Designing a nanobody against a PKD-like domain from Chishuiella

The target is a PKD-like domain-containing protein from Chishuiella sp., and the sequence used here may cover just one domain of it.

Target sequence: MKYSKIVAVALGLSFLQSCSEDETTIQLYDSVKLNSSYSTKANVPTYIKPTILGFPVATYTWTDVTNGTSTVISPERNLVYTFMSTGSYKLRLAVQSEKTGETKIASTTVVVK

Starting nanobody: QVQLVESGGGLVQAGGSLRLSCAASGFTLSLGIVHWYRQAPGKEREWVAAIIVGIGYTHYADSVKGRFTISRDNAKNTVYLQMNSLKPEDTAVYYCNVLDLRADRDPENYWGQGTQVTVSA

The two are predicted to dock like this:
Amino acid sequence: MKYSKIVAVALGLSFLQSCSEDETTIQLYDSVKLNSSYSTKANVPTYIKPTILGFPVATYTWTDVTNGTSTVISPERNLVYTFMSTGSYKLRLAVQSEKTGETKIASTTVVVK
Amino acid sequence: QVQLVESGGGLVQAGGSLRLSCAASGFTLSLGIVHWYRQAPGKEREWVAAIIVGIGYTHYADSVKGRFTISRDNAKNTVYLQMNSLKPEDTAVYYCNVLDLRADRDPENYWGQGTQVTVSA
Repeated sequence: MKYSKIVAVALGLSFLQSCSEDETTIQLYDSVKLNSSYSTKANVPTYIKPTILGFPVATYTWTDVTNGTSTVISPERNLVYTFMSTGSYKLRLAVQSEKTGETKIASTTVVVK
Repeated sequence: QVQLVESGGGLVQAGGSLRLSCAASGFTLSLGIVHWYRQAPGKEREWVAAIIVGIGYTHYADSVKGRFTISRDNAKNTVYLQMNSLKPEDTAVYYCNVLDLRADRDPENYWGQGTQVTVSA
């Protein structure tokens, strides 16, 4: 199924507003967003919920790329992951459309105390 | 440079089997994700199956689940699609796609040229 992106403009319109010719598509594009950083503690689960627009059917891959490594840590849309050591970790989320192969990448730093 | 070569396509009768291969050069597949897609003439490209090669996580489109199996051979740097109980509606060009997740570069998609599968009634 083809999906579309919706961008809410600063007109106070609800996100659930239906499309019409008087109300053009407020969806702009596929996107994947993460905060620039997150803080968590070692040895407890970390939860990260990305903001994803579009991609109704997709493959998700979280990769730890700290220090130039490339280790897949989760295949799930939302990350649930426990870091065992304190430090600063760089993660990437890849979201790939199962329909088209289109891929969007987002990166973040996780500070583990 | 990354290259992908699909092979194993052909003509087969309904109910038969084929095994497709996606062999990679210039990239170690265990550092990426392999998808199989297919496209019949006049139709949109359809996703078939995926494997996250490094951890062996697989999943399948509903239309092929139970009939198709995606697998890997790390020694040959190759991913396979075993297609059983083939139906005429499985007729398509099958493509492999690799998402390169190496940390030292921006992730990139690579596509093979495709291999034709034709299933006769």

The site is mostly β-strand, including target residues Thr59, Thr61, Val72, Arg92, Gln96, Thr103 and Ile105, with loop residues such as Ser70, Pro75 and Glu98 alongside. Numbering runs sequentially along each chain and follows no antibody scheme.

All structures and binding outcomes here come from computation, and none from measurement. Each round makes one or more replacements in the parent sequence, meaning the best design so far. The starting nanobody cannot be placed on the target with confidence.

Round 1. Which binds the target more strongly, the parent sequence or its Arg105→Gln variant?

Prediction: The parent does. The replacement removes a positive charge from CDR3, but neither version has a reliable pose, so no contact can account for the decline.

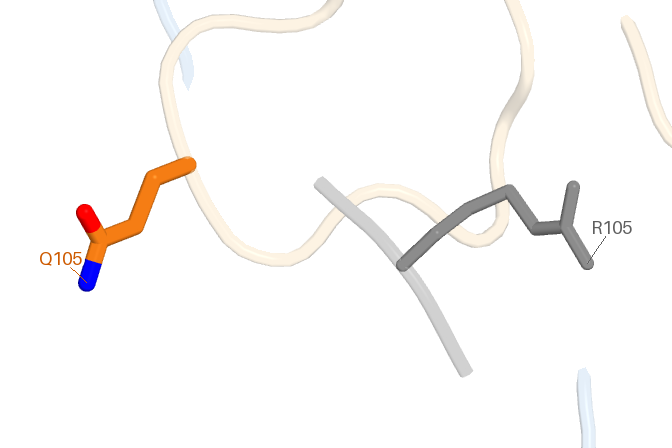
Arg105→Gln, with the old binder laid onto the new pose and no target residue near enough to draw; close-ups show old side chains in gray, new ones in orange and target residues in blue. Throughout, dashed lines are the polar contacts of just the one model drawn; some don't hold up in repeat predictions, and the text doesn't count them.

Round 2. Does Arg105→Ser leave binding intact?

Prediction: No, it impairs binding. The pose is again uncertain. With both a long and a short neutral side chain falling behind, arginine's charge or reach may be useful here. Arg105 stays.

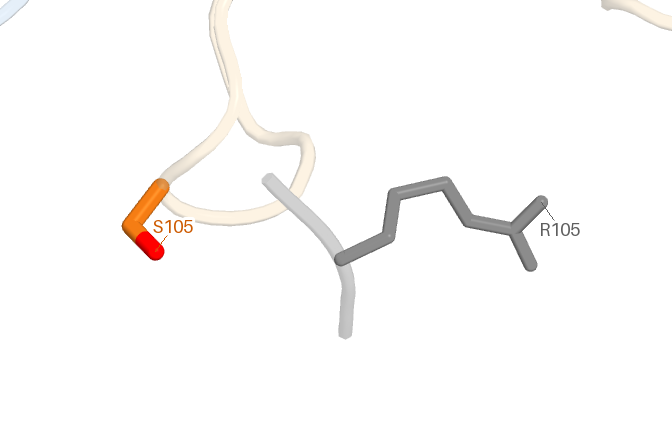
Arg105→Ser, with the old binder laid onto the new pose and no target residue near enough to draw.

Round 3. Is the Thr28→Pro variant likely to gain or lose affinity?

Prediction: It is likely to gain. The binder now has a credible pose, although Pro28, in CDR1, makes no consistent contact with the target. Proline restricts the backbone, so it may help indirectly by steadying the loop. Pro28 is carried forward.

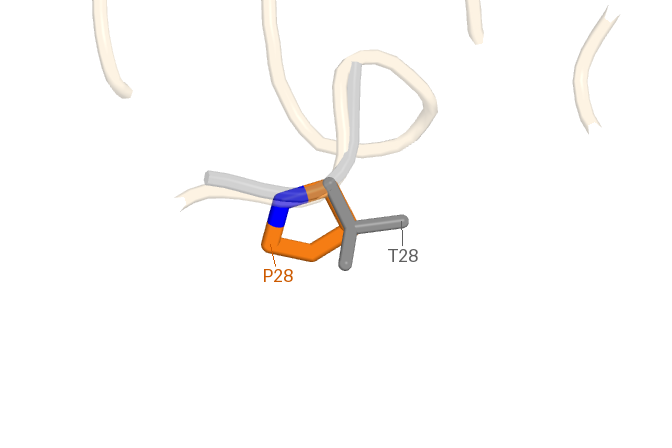
Thr28→Pro, with no target residue near enough to draw.

Round 4. Is the nanobody a worse binder after Asn97→Gln/Leu99→Ile?

Prediction: Yes, it binds far worse. In the parent's CDR3, Asn97 hydrogen-bonds to target Gln96 and Leu99 rests against target Thr103. The variant has no dependable pose. Lengthening the amide or moving the aliphatic branch nearer the backbone could each spoil a close fit, but their effects cannot be separated.

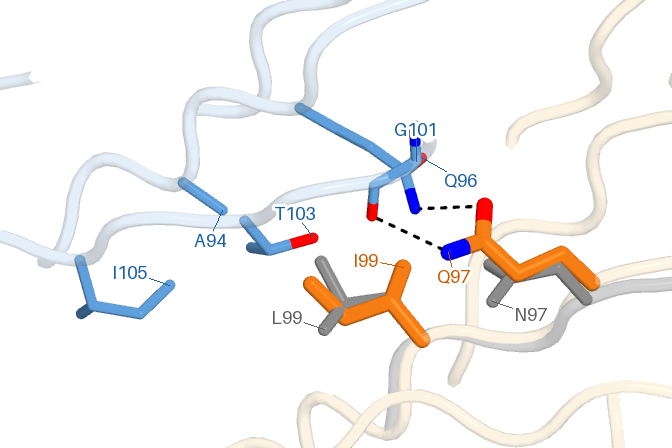
Asn97→Gln/Leu99→Ile beside target Ala94, Gln96, Gly101, Thr103 and Ile105.

Round 5. How would Leu101→Thr change the binder's engagement with the target?

Prediction: It weakens engagement greatly, and the pose becomes uncertain. Leu101 in CDR3 hydrogen-bonds to target Ser70 through its backbone, which threonine could also do. The side chain may therefore help position the loop, a job for which short, polar, β-branched threonine seems poorly suited.

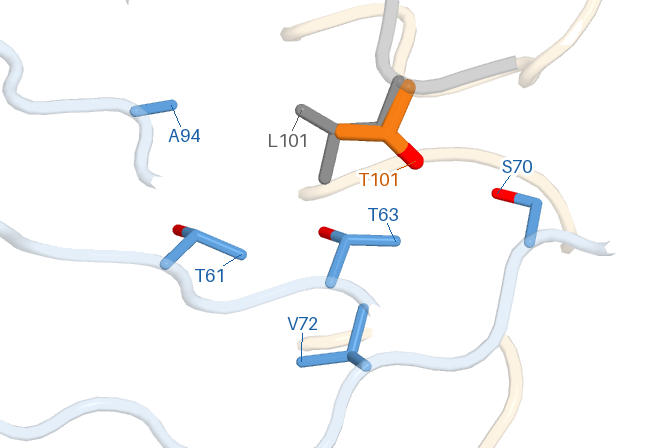
Leu101→Thr beside target Thr61, Thr63, Ser70, Val72 and Ala94.

Round 6. Which binds more strongly, the parent sequence or its Asn97→Arg/Asp106→Asn variant?

Prediction: The variant appears stronger. Binder position 97 gives up its hydrogen bond to target Gln96, and the longer arginine lies against target Gly101 and bonds to its backbone. Asp106, also in CDR3, only grazes target Arg92, while Asn106 has no lasting contact.

Elsewhere, binder Tyr37 gains a hydrogen bond to the backbone of target Glu98, binder His59 gains one to target Thr59, and binder Leu99 settles against target Gln96. Arginine's reach is a plausible contributor, but neither replacement is tested alone. Both are carried forward.

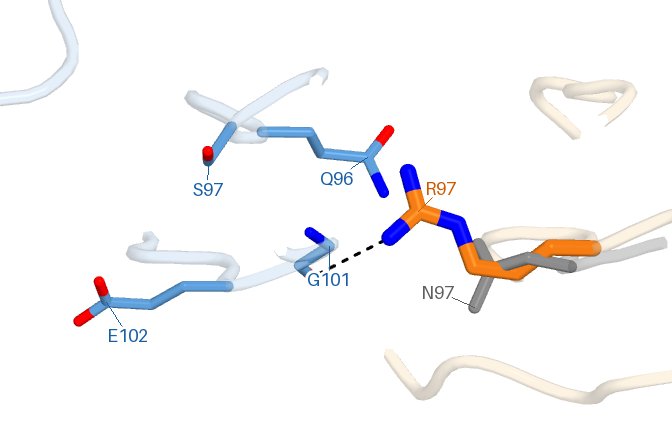
Asn97→Arg beside target Gln96, Ser97, Gly101 and Glu102.

Round 7. Does Gly54→Ser leave binding intact?

Prediction: No, it impairs binding. Gly54 in CDR2 has no stable contact, and serine merely brushes target Val72. Binder Tyr37 loses its bond to the target Glu98 backbone, though that need not be the cause. The loop may favor a backbone shape that glycine adopts more easily.

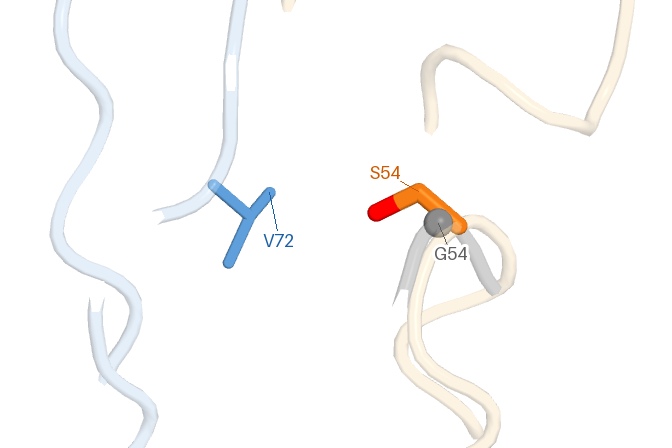
Gly54→Ser beside target Val72.

Round 8. Is the Ile33→Leu variant likely to gain or lose affinity?

Prediction: It is likely to lose a great deal. Ile33 in CDR1 sits against target Thr61, whereas the leucine variant cannot be placed reliably. The two residues are the same size and both hydrophobic, which points to shape: leucine branches one carbon farther from the backbone.

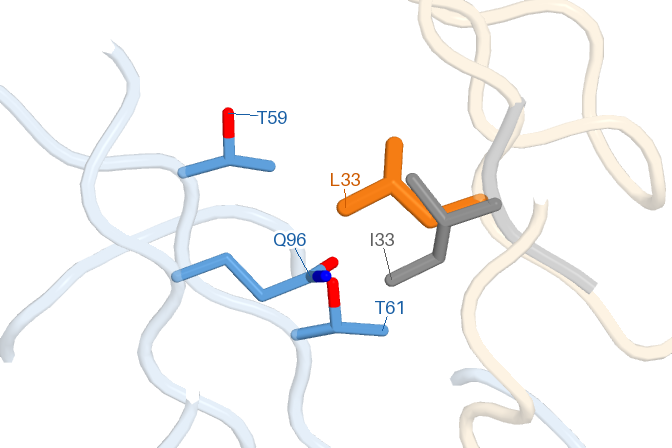
Ile33→Leu, laid onto the earlier design's pose beside target Thr59, Thr61 and Gln96.

Round 9. Is the nanobody a worse binder after Pro107→Phe?

Prediction: Yes, it binds far worse. Both residues lie against target Arg92 and Ile105, but other parts of CDR3 let go. Binder Leu99 and Asn109 lose their packing and hydrogen bond, respectively, with target Thr103, and binder Arg105 loses its backbone bond to target Arg92. A bulky side chain without proline's backbone constraint probably shifts the loop.

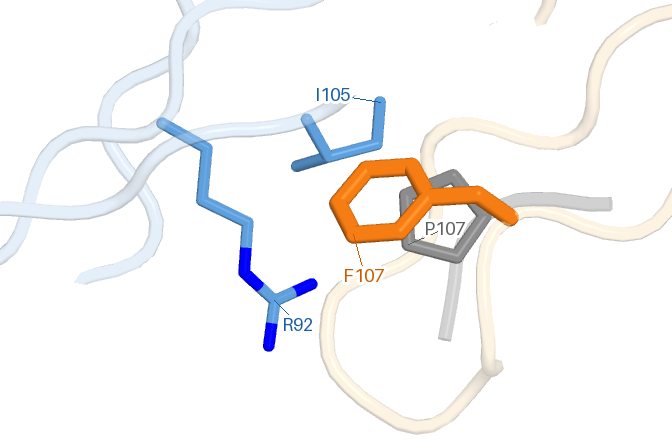
Pro107→Phe beside target Arg92 and Ile105.

Round 10. How would Tyr57→Glu/Leu101→Tyr change engagement?

Prediction: It weakens engagement sharply, leaving no trustworthy pose. The parent's Tyr57, in CDR2, lies against target Pro75, a favorable pairing of rings that glutamate cannot reproduce. Tyrosine at binder position 101 meanwhile adds bulk where the backbone bonds to target Ser70. Either change, or both, could be responsible.

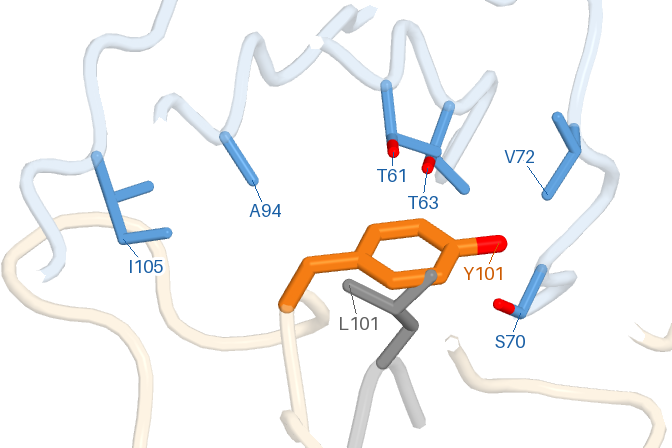
Leu101→Tyr, laid onto the earlier design's pose beside target Thr61, Thr63, Ser70 and Val72.

Round 11. Which binds more strongly, the parent sequence or its Ile33→Val variant?

Prediction: The variant appears much stronger. Valine still rests on target Thr61, so the contacts alone do not explain the gain. Together with the leucine result, it suggests a tight space that suits a compact, β-branched side chain. Binder Tyr37 loses its bond to the target Glu98 backbone here too, so that bond looks dispensable. Val33 joins the parent sequence.

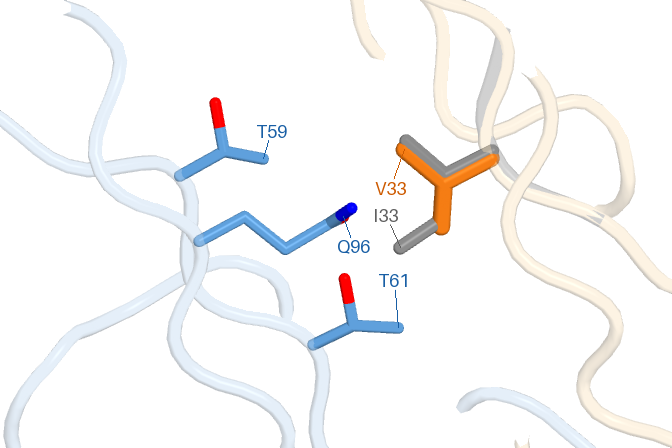
Ile33→Val beside target Thr59, Thr61 and Gln96.

Round 12. Does His35→Gln leave binding intact?

Prediction: No, it impairs binding severely. His35 in CDR1 touches target Thr59 and Gln96 and hydrogen-bonds to the latter. Glutamine keeps both interactions with Gln96 but no longer meets Thr59. The flat, rigid ring seems better able to span these two strands than a flexible amide.

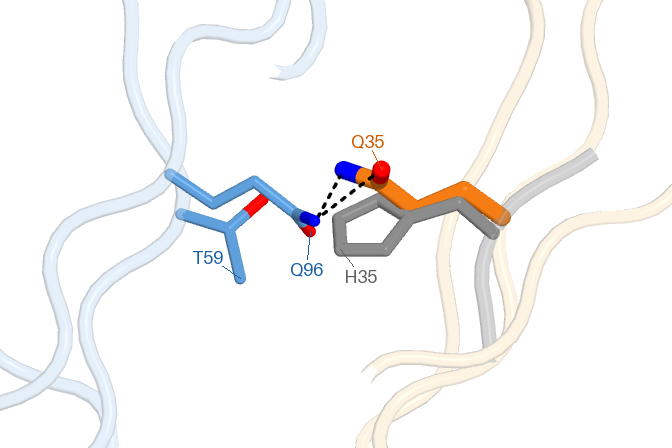
His35→Gln beside target Thr59 and Gln96.

Round 13. Is the His59→Met/Leu101→Glu variant likely to gain or lose affinity?

Prediction: It is likely to lose heavily, and its pose is unresolved. His59 in CDR2 hydrogen-bonds to target Thr59 and Glu98 and also packs against Glu98. Methionine lacks the polar ring nitrogens for such bonds. Glutamate at binder position 101 brings a charge to the uncharged patch around target Ser70. The loss cannot be assigned to one replacement.

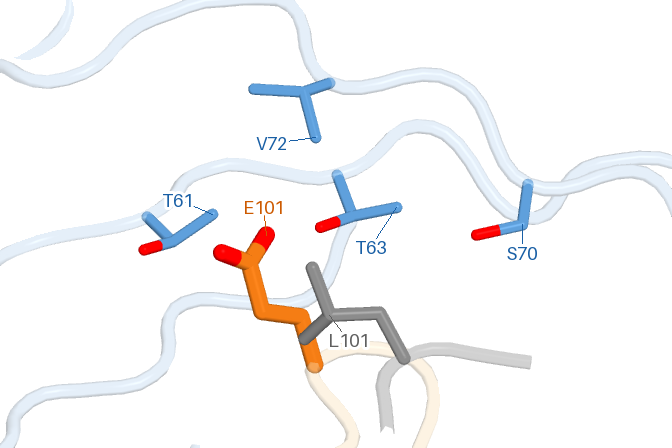
Leu101→Glu, laid onto the earlier design's pose beside target Thr61, Thr63, Ser70 and Val72.

Round 14. With Val33 now in the parent sequence, is the nanobody a worse binder after Pro107→Phe?

Prediction: Yes, it binds worse, though the drop is smaller than before. Phenylalanine again keeps the contacts with target Arg92 and Ile105. Binder Leu101 gains packing against target Thr61, but binder Asn109 once more loses its bond to target Thr103. The repeat supports the idea that proline sets the shape of CDR3.

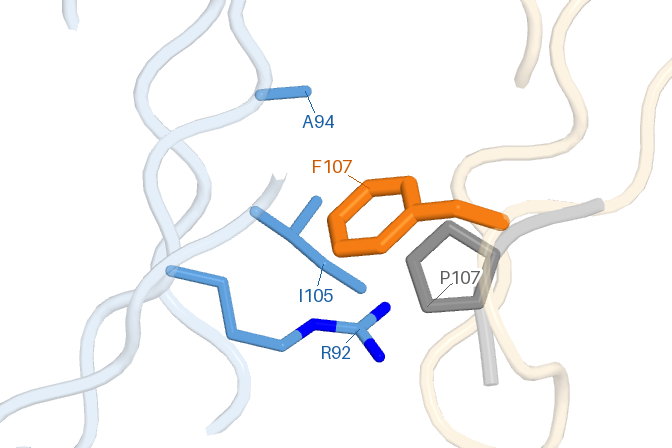
Pro107→Phe beside target Arg92, Ala94 and Ile105.

Round 15. How would Leu101→Met/Pro107→Leu change engagement?

Prediction: It weakens engagement greatly. Met101 keeps the backbone bond to target Ser70, adds one to target Arg92 and packs against target Thr61. Leu107 still meets target Arg92 and Ile105, and binder Tyr37 regains its bond to the target Glu98 backbone.

However, binder Val33 comes away from target Thr61, and binder Ala103 and Arg105 lose their backbone bonds to target Arg92. The new contacts apparently do not repay those losses. This fits the earlier cost of removing Pro107, although methionine may contribute as well.

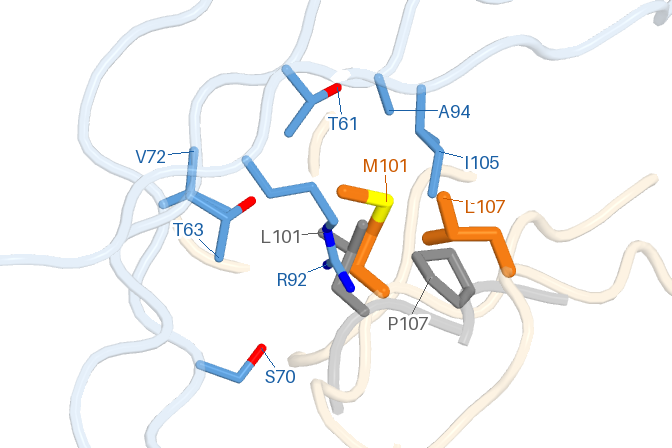
Leu101→Met/Pro107→Leu beside target Thr61, Ser70, Arg92 and Ile105.

Round 16. Which binds more strongly, the parent sequence or its Asn109→Gly variant?

Prediction: The parent does, by a wide margin. Asn109 in CDR3 hydrogen-bonds to target Gln96 and Thr103, while the variant has no reliable pose. Glycine removes the side chain and loosens the backbone, and either effect could unsettle the loop.

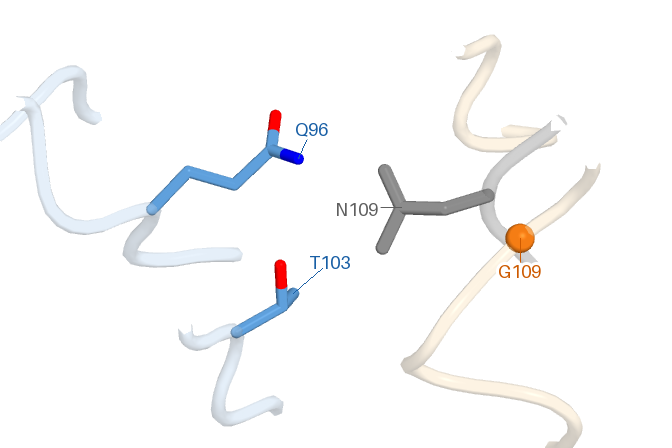
Asn109→Gly beside target Gln96 and Thr103.

Round 17. Does Leu101→Lys leave binding intact?

Prediction: No, it impairs binding severely. The pose in which this residue's backbone bonds to target Ser70 is no longer assured. Lysine and threonine each do badly as single replacements, which suggests that leucine's hydrophobic bulk and shape help seat the loop.

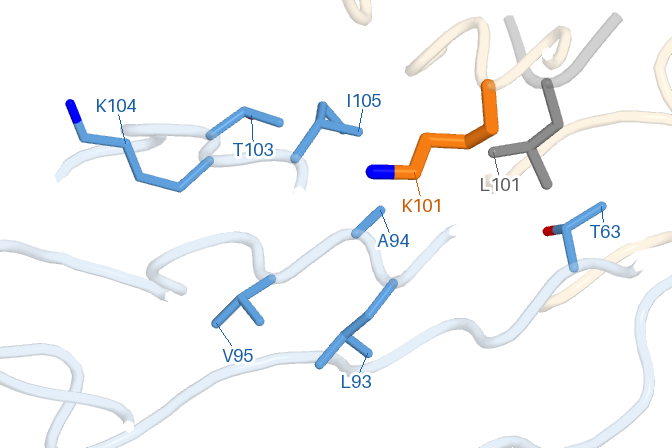
Leu101→Lys, laid onto the earlier design's pose beside target Thr63, Ala94, Thr103 and Ile105.

Round 18. Is the Asn109→Leu variant likely to gain or lose affinity?

Prediction: Likely neither; affinity probably holds. Leucine makes only glancing contact with target Gln96 and Thr103 in place of asparagine's hydrogen bonds. Binder His35 trades packing on target Thr59 for a hydrogen bond to it and loses its bond to target Gln96. Binder Ile52 gains contact with target Thr59, while binder Ala103 loses its backbone bond to target Arg92.

These shifts seem to balance. Compared with glycine, the result suggests that having a side chain of about this size matters more than its hydrogen bonds. The parent keeps Asn109.

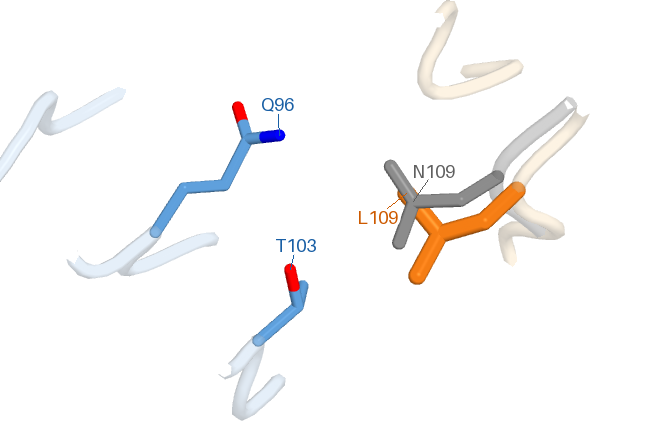
Asn109→Leu beside target Gln96 and Thr103.

The best design overall is the one from round 11, carrying Thr28→Pro/Ile33→Val/Asn97→Arg/Asp106→Asn. It is predicted to bind far better than the starting nanobody, with a confidently modelled interface.

Final nanobody: QVQLVESGGGLVQAGGSLRLSCAASGFPLSLGVVHWYRQAPGKEREWVAAIIVGIGYTHYADSVKGRFTISRDNAKNTVYLQMNSLKPEDTAVYYCRVLDLRADRNPENYWGQGTQVTVSA

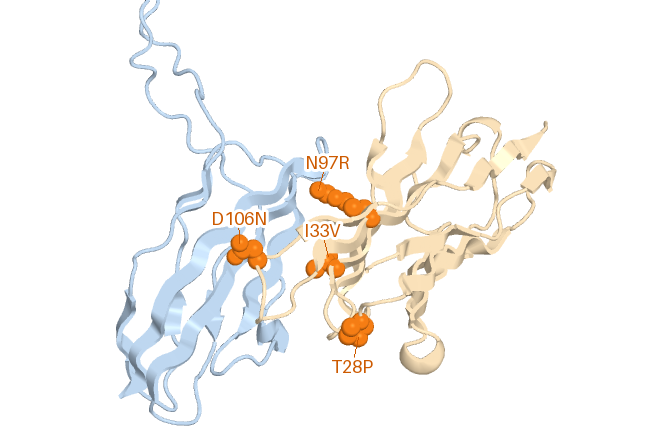
The whole final complex, with the target in pale blue, the binder in pale orange and side chains that differ from the start as orange spheres.

Against the target's strands, the predictions favor a small β-branched valine at binder position 33 on target Thr61, and histidine at 35 spanning target Thr59 and Gln96. In the model, binder Ile52 and Ile55 cover target Val72 and Pro75, binder Tyr57 also meets Pro75, and binder Trp47 and His59 engage target Glu98. These last five positions are untested or changed only in pairs, so their requirements are less certain.

In CDR3, the favored design has a long arginine at 97 bonding to target Gly101 and Thr103, leucines at 99 and 101, proline at 107 against target Arg92 and Ile105, and asparagine at 109, where leucine does about as well. The backbone matters too: binder Leu101 bonds to target Ser70, and binder Arg102, Ala103 and Arg105 bond to target Arg92. Pro28 and Gly54 appear to help through loop shape.

The predictions argue against leucine at binder position 33, glutamine at 35, serine at 54, threonine or lysine at 101, glutamine or serine at 105, phenylalanine at 107 and glycine at 109. Overall, they favor close-fitting side chains and a CDR3 that holds its shape.